# Editing a minibinder against an HTH arsR-type domain-containing protein

The target is an HTH arsR-type domain-containing protein from Bacillota.

Target sequence: MTIEYKTYAKCLKVLSDETRLEIMDLLSEGEMCACALLDQFSITQPTLSYHMKMMKDCGLVDSRKDGIWVKYSVNHEKLDELKDFFQTMAKQSTTV

Starting binder: GKEEIIEEIYREFKKEFRKSVRKVRRKFGGKPYNEDEFFEEQLDIIERLLEENGLTFDDIDVKELLAYNAPYLLQ

Co-folded model of the target and the binder:
Amino acid sequence: MTIEYKTYAKCLKVLSDETRLEIMDLLSEGEMCACALLDQFSITQPTLSYHMKMMKDCGLVDSRKDGIWVKYSVNHEKLDELKDFFQTMAKQSTTV
Amino acid sequence: GKEEIIEEIYREFKKEFRKSVRKVRRKFGGKPYNEDEFFEEQLDIIERLLEENGLTFDDIDVKELLAYNAPYLLQ
Repeated sequence: MTIEYKTYAKCLKVLSDETRLEIMDLLSEGEMCACALLDQFSITQPTLSYHMKMMKDCGLVDSRKDGIWVKYSVNHEKLDELKDFFQTMAKQSTTV
Repeated sequence: GKEEIIEEIYREFKKEFRKSVRKVRRKFGGKPYNEDEFFEEQLDIIERLLEENGLTFDDIDVKELLAYNAPYLLQ
């Protein structure tokens, strides 16, 4: 549990950015190449790489190499962990 | 102080970025290469320099640092 809070806090800090939230939403529907993300957000490659490194480092996004291209996907296991964590809190009664 | 440490990190990163650009130009000769991988490597360098000085990405403006150096890629 203690190690889980540190991991969850890191993920939530990363998600506290509007662009990164939108990227996660897009990726939830399927894997996307870096080129598609650049076009969608009208951002530069270094800016995209920064966002993707933040999401990859906390475990929310995975990447794979396809020739000279990079493709990104959501780590659904990590996302499910966060969902379950929030769901557990929403169900618990803390009033006594 | 902290500002002086960050200035030294920026100077060191500038040197490393230029080395990285020369390596890519030598290896690929202007042909297409994985730019996402290139910039992820630069971010790894920045992270290492920060960690050596007890800092994290939260202590600097990473996007500004990259934007300052990106023009050297075009030369």

Nothing here comes from measurement; every structure and every effect on binding is predicted.

## N34W and D36T

The N34W and D36T variant, modelled in complex with the target, is seemingly a much weaker binder than its parent, the starting design. In the parent, binder loop residue N34 rests against target I68, while D36 in helix 2 hydrogen-bonds to target Q45, S49 and Y72. The candidate cannot be placed reliably on the target. A bulky tryptophan or a branched threonine might crowd this site, but their effects cannot be separated.

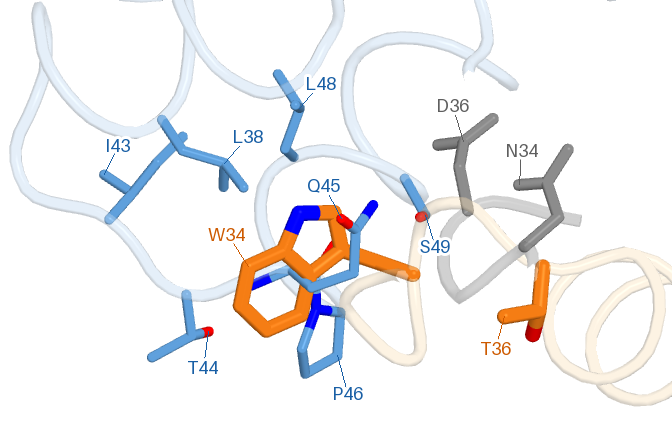
N34W and D36T laid onto the parent's pose near target T44, Q45, P46 and S49, with old side chains gray, new ones orange and target residues blue. Here and below, any dashes link polar atoms that lie close in one sampled model; the description keeps to bonds found in a majority of the models.

## L43Y

L43Y seems to hurt predicted binding badly. The parent's L43, in helix 2, nestles among target S49, Y50 and K53, and with tyrosine no dependable pose emerges. The longer, rigid ring is probably too big for that space.

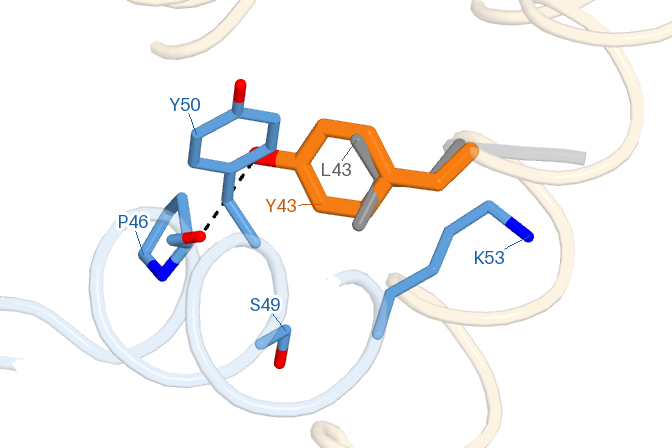
L43Y with target P46, S49, Y50 and K53.

## E47W

E47W is predicted to be strongly affinity-reducing. Binder E47, in helix 2, forms a salt bridge with target K53, although it also lies near the like charge of target D57. Tryptophan leaves the binding mode uncertain, suggesting that the lost bridge or added bulk outweighs any relief from repulsion.

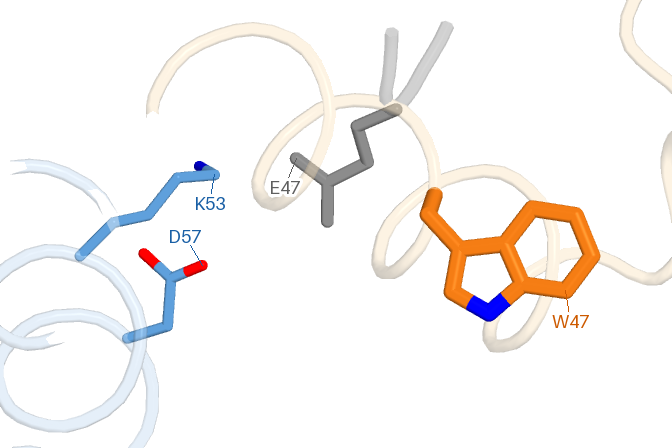
E47W laid onto the parent's pose beside target K53 and D57.

## D44T

Modelled with the target, the D44T variant seems to bind about as well as the parent. Binder D44, in helix 2, also forms a salt bridge with target K53, whereas threonine only grazes that lysine. This bridge appears dispensable, perhaps because binder E47 pairs with the same residue. The parent keeps D44.

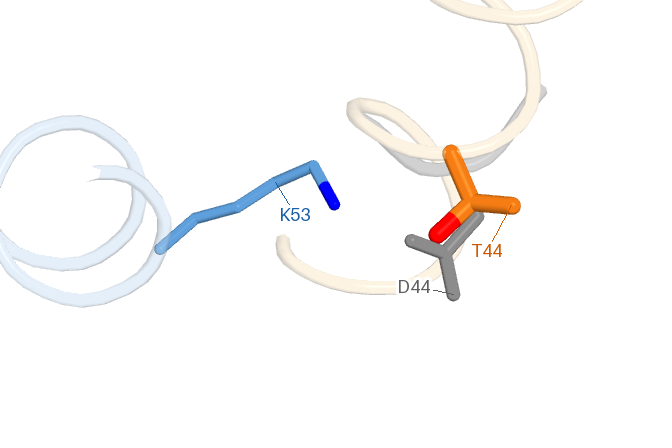
D44T beside target K53.

## F57D and L66M

Together, F57D and L66M seem to hurt binding in the prediction. Binder loop residue F57 lies against target K53 and M54, and L66 in helix 3 meets target P46. The candidate's placement is unclear. Aspartate is a poor chemical substitute for a ring that covers nonpolar atoms, though the methionine may share the blame.

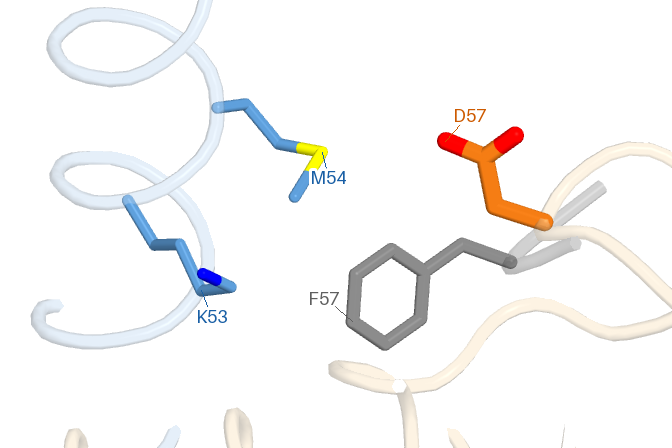
F57D laid onto the parent's pose near target K53 and M54.

## N69E

N69E is computed to be roughly affinity-neutral. Neither asparagine nor glutamate at this position in binder helix 3 keeps in contact with the target, which probably explains why the new charge matters little. The edit is not retained.

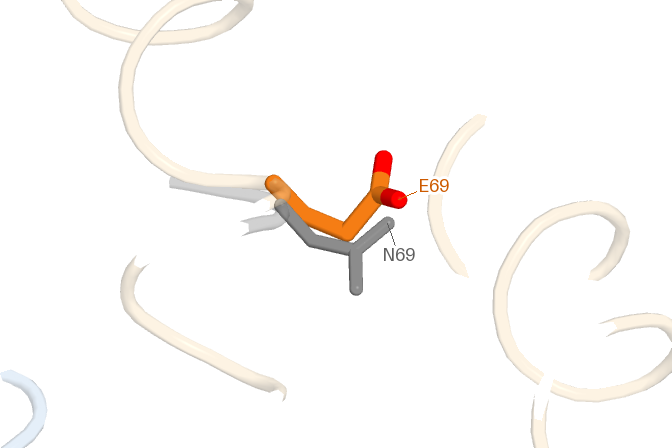
N69E, with no target residue close enough to be drawn.

## D58Q

The modelled D58Q variant is seemingly a weaker binder. The parent's loop residue D58 forms a salt bridge with target K13, and the candidate has no well-defined pose. Glutamine can hydrogen-bond but is neutral, so the negative charge is likely what counts here.

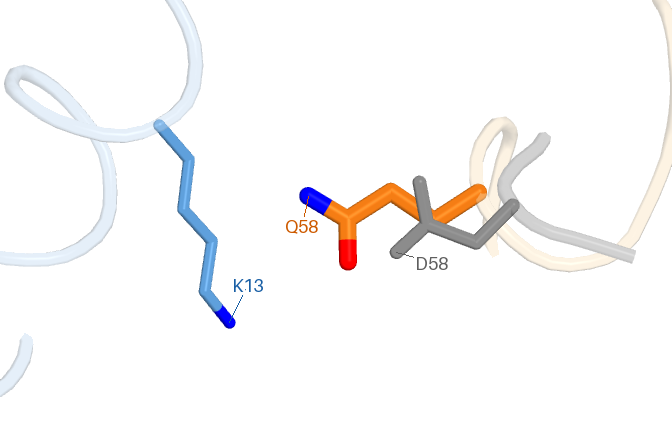
D58Q beside target K13.

## P32T and L43T

P32T with L43T appears to do severe harm to predicted binding. Binder loop residue P32 has no lasting target contact, whereas L43 sits against target S49, Y50 and K53. The candidate's contacts cannot be read with confidence. Threonine may be too short and polar to replace leucine, which, alongside L43Y, suggests a need for a close nonpolar fit. Losing proline could also loosen the loop.

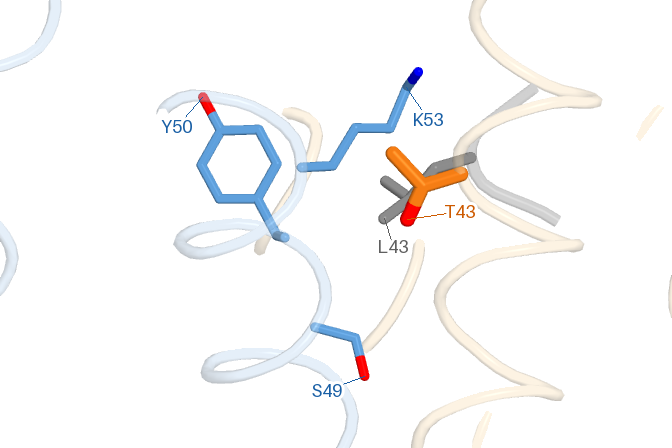
L43T with target S49, Y50 and K53.

## Y33F and D36A

The pair Y33F and D36A is predicted to be strongly affinity-enhancing, and this candidate becomes the parent. In the binder loop, Y33 has no steady partner on the target, while F33 just brushes target I68. Binder A36 gives up the aspartate's hydrogen bonds to target Q45, S49 and Y72 but stays against V70. Meanwhile, the unedited binder N34 gains hydrogen bonds to the backbone of target G67 and W69.

Hydrogen bonds do not always repay the cost of stripping water from a charged group. Alanine, small and well suited to a helix, may avoid that cost and let the neighboring loop settle. The earlier D36T also removes the charge, but it is bulkier and comes with N34W. Neither Y33F nor D36A is tested alone, so the credit belongs to the pair.

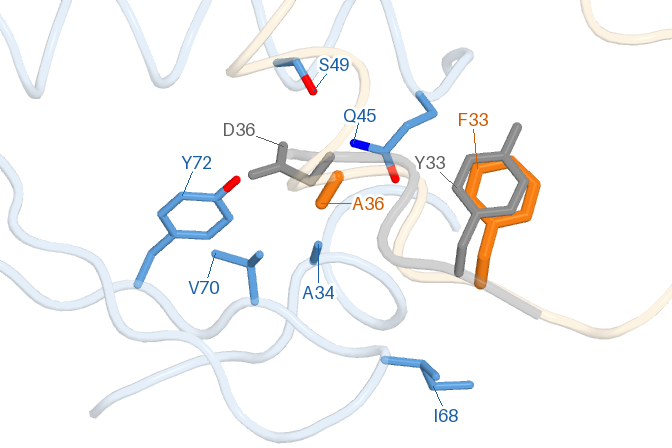
Y33F and D36A with target Q45, S49, I68, V70 and Y72.

## D44Q and F57V

The variant with D44Q and F57V, modelled with the target, looks like a far weaker binder than the new parent, and it finds no reliable pose. The edits remove a charge that pairs with target K53 and a ring that covers target K53 and M54. Since D44T is tolerated and both candidates lacking binder F57 fare poorly, the ring is the likelier cause, although no candidate isolates it.

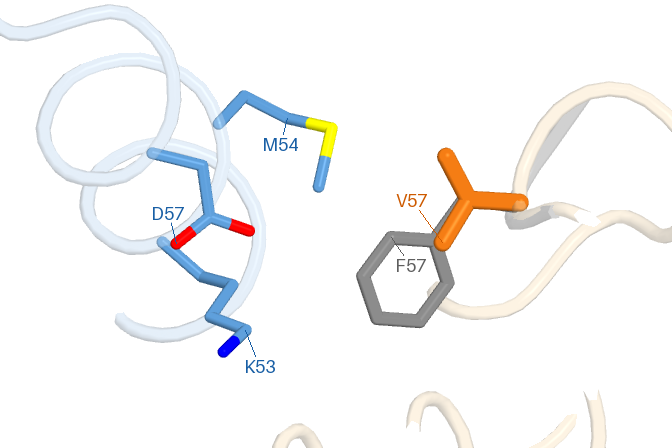
F57V laid onto the parent's pose near target K53, M54 and D57.

## N34S

N34S seems to matter little for predicted binding. Binder N34 hydrogen-bonds to the backbone of target G67 and W69; serine bonds to the backbone of target I68 instead and still rests against that residue. One small polar side chain can apparently stand in for another here. The parent keeps N34.

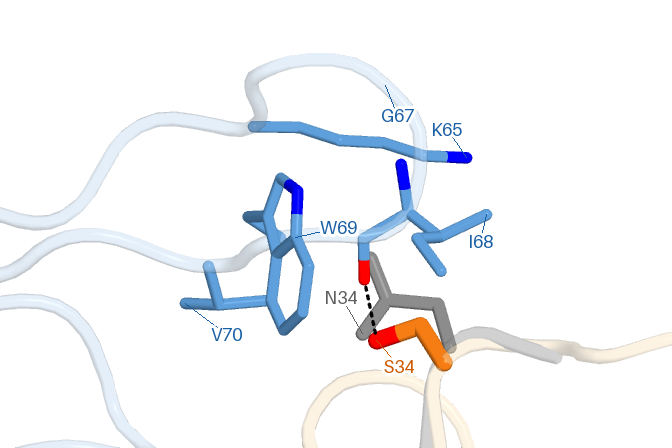
N34S with target G67, I68, W69 and V70.

## F39S

F39S is computed to be sharply affinity-reducing. The ring of binder F39, in helix 2, lies against target Q45 and P46, and without it the complex is poorly defined. Aromatic rings sit well on proline, and serine probably offers too little nonpolar surface to do the same job.

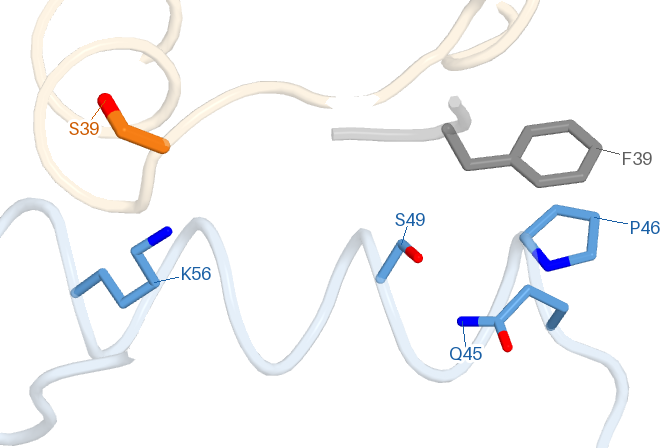
F39S laid onto the parent's pose near target Q45, P46 and S49.

## E35N and V62W

In the modelled complex, the E35N and V62W variant is apparently a weaker binder. Binder E35, in helix 2, leans on target Q45, which asparagine scarcely reaches. In helix 3, W62 meets target Y50 as valine does. Elsewhere, binder E40 and F57 gain contact with target S49 and Y50 respectively, but binder K63 loses Y50, and N34 loses its bonds to the backbone of target G67 and W69. The large tryptophan may shift the binder, though E35N could itself disturb the adjacent loop.

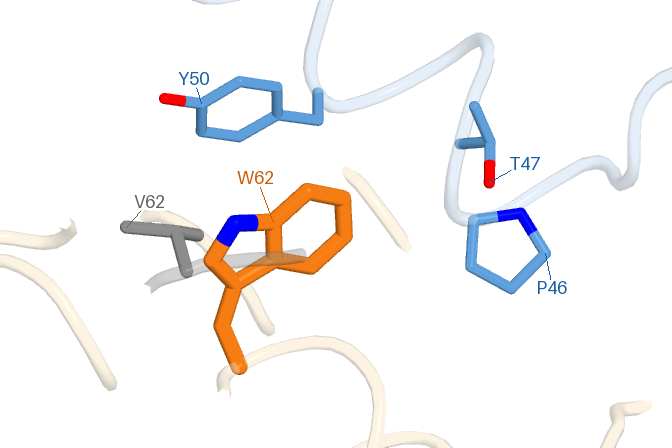
V62W with target P46, T47 and Y50.

## N34E

N34E seems to hurt computed binding. Glutamate still touches target I68, but the hydrogen bonds to the backbone of target G67 and W69 disappear. Asparagine and serine side chains can both donate hydrogen bonds, whereas charged glutamate cannot, which may explain the difference.

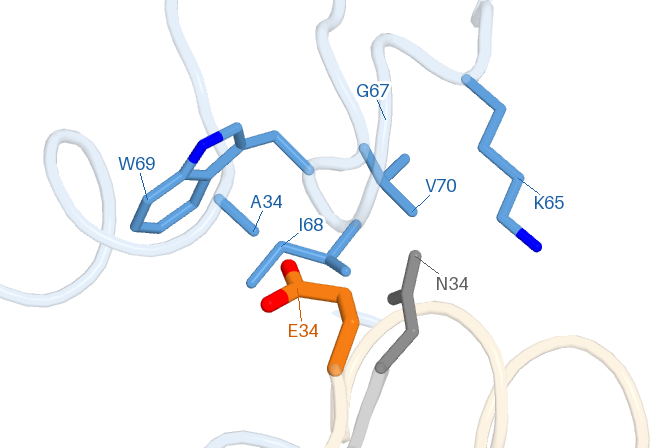
N34E with target K65, G67, I68 and W69.

## E40D and L74Y

E40D with L74Y is predicted to be affinity-enhancing, and both edits pass into the parent. In binder helix 2, the shorter D40 keeps the salt bridge to target K56 but drops the glutamate's hydrogen bond to target Y72. In helix 3, L74 has no persistent target contact, while Y74 lightly touches target Q45 and P46. These small changes do not clearly explain the gain or show which edit supplies it.

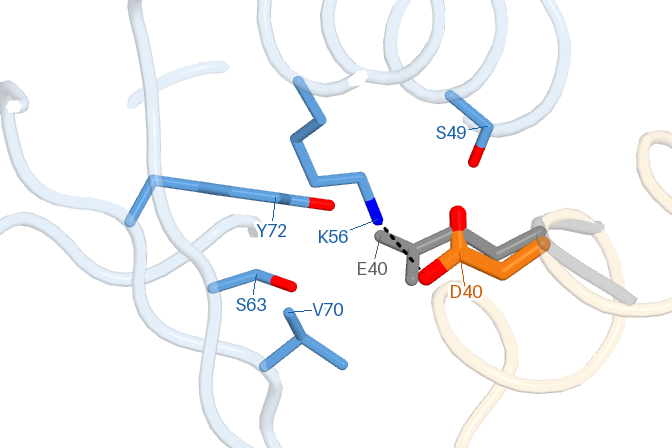
E40D with target S49, K56, V70 and Y72.

## A67N

The A67N variant, modelled with the target, is seemingly a stronger binder and becomes the parent. Alanine at this position in binder helix 3 makes no sustained contact. Asparagine reaches far enough to hydrogen-bond to target T44 and T47 and lie against P46. The gain plausibly comes from matching an amide to target threonines without sacrificing an existing contact.

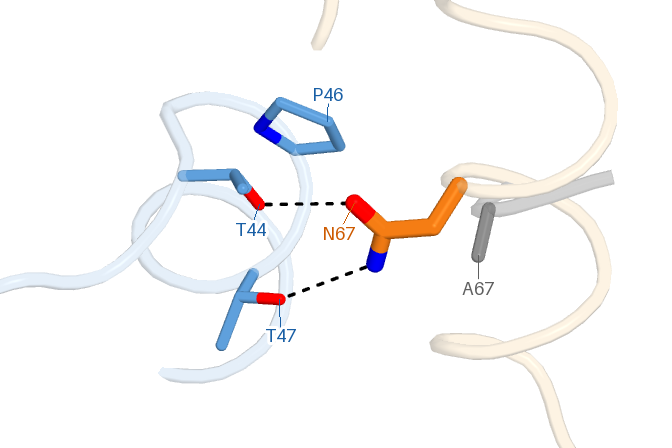
A67N with target T44, P46 and T47.

## E35L and K63E

E35L and K63E together seem to hurt predicted binding, so neither is kept. Binder L35 contacts target Q45, which E35 only skims in this parent. In helix 3, binder K63 lies against target Y50, whereas E63 instead touches and hydrogen-bonds to target T47. Leaving the tyrosine may cost more than the new contacts return, but either edit could be responsible.

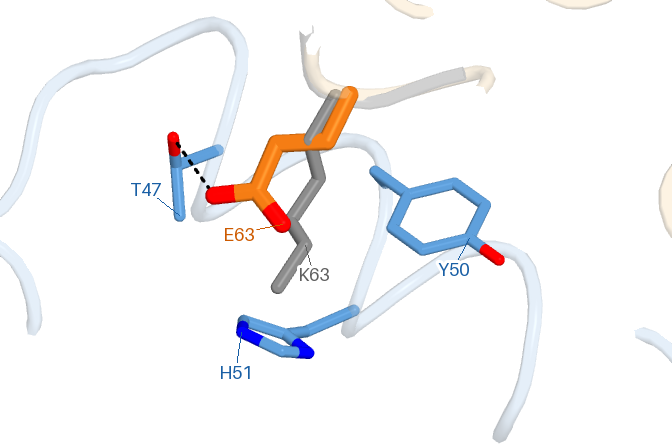
K63E with target T47, Y50 and H51.

## The design with Y33F, D36A, E40D, A67N and L74Y

The best design carries these five edits. It is predicted to bind far better than the starting binder, and its interface is modelled with confidence.

Final sequence: GKEEIIEEIYREFKKEFRKSVRKVRRKFGGKPFNEAEFFDEQLDIIERLLEENGLTFDDIDVKELLNYNAPYLYQ

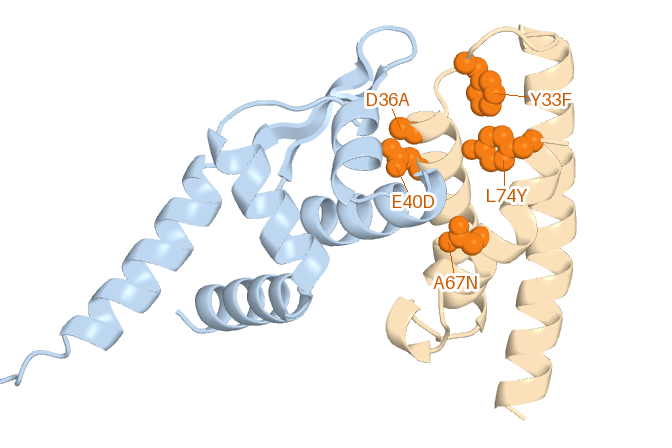
The whole final complex, with the target pale blue, the binder pale orange and the side chains that differ from the start as orange spheres.

## What this target wants from a binder

The predictions favor a closely fitted nonpolar center. That means an aromatic ring at binder position 39 against target Q45 and P46, leucine at 43 among target S49, Y50 and K53, and probably phenylalanine at 57 against target K53 and M54. Binder V62 and K63 add contact with target Y50, as L66 does with target P46, although the evidence for these comes only from paired edits.

Around that center, they favor acidic side chains facing lysines: binder E47 with target K53, D58 with target K13, and D40 with target K56. The charge on binder D44 appears optional. Small neutral hydrogen-bonding residues suit the remaining polar sites, with asparagine or serine at binder 34 for the backbone of target G67 to W69, and asparagine at binder 67 for target T44 and T47. Binder A36 is favored in combination with F33, and D40 in combination with Y74.

The predictions argue against tyrosine at binder position 43, tryptophan at 47, serine at 39, glutamate at 34 and glutamine at 58. Less certainly, they also discourage smaller side chains at 43 and 57, a bulky one at 62, and a charge reversal at 63.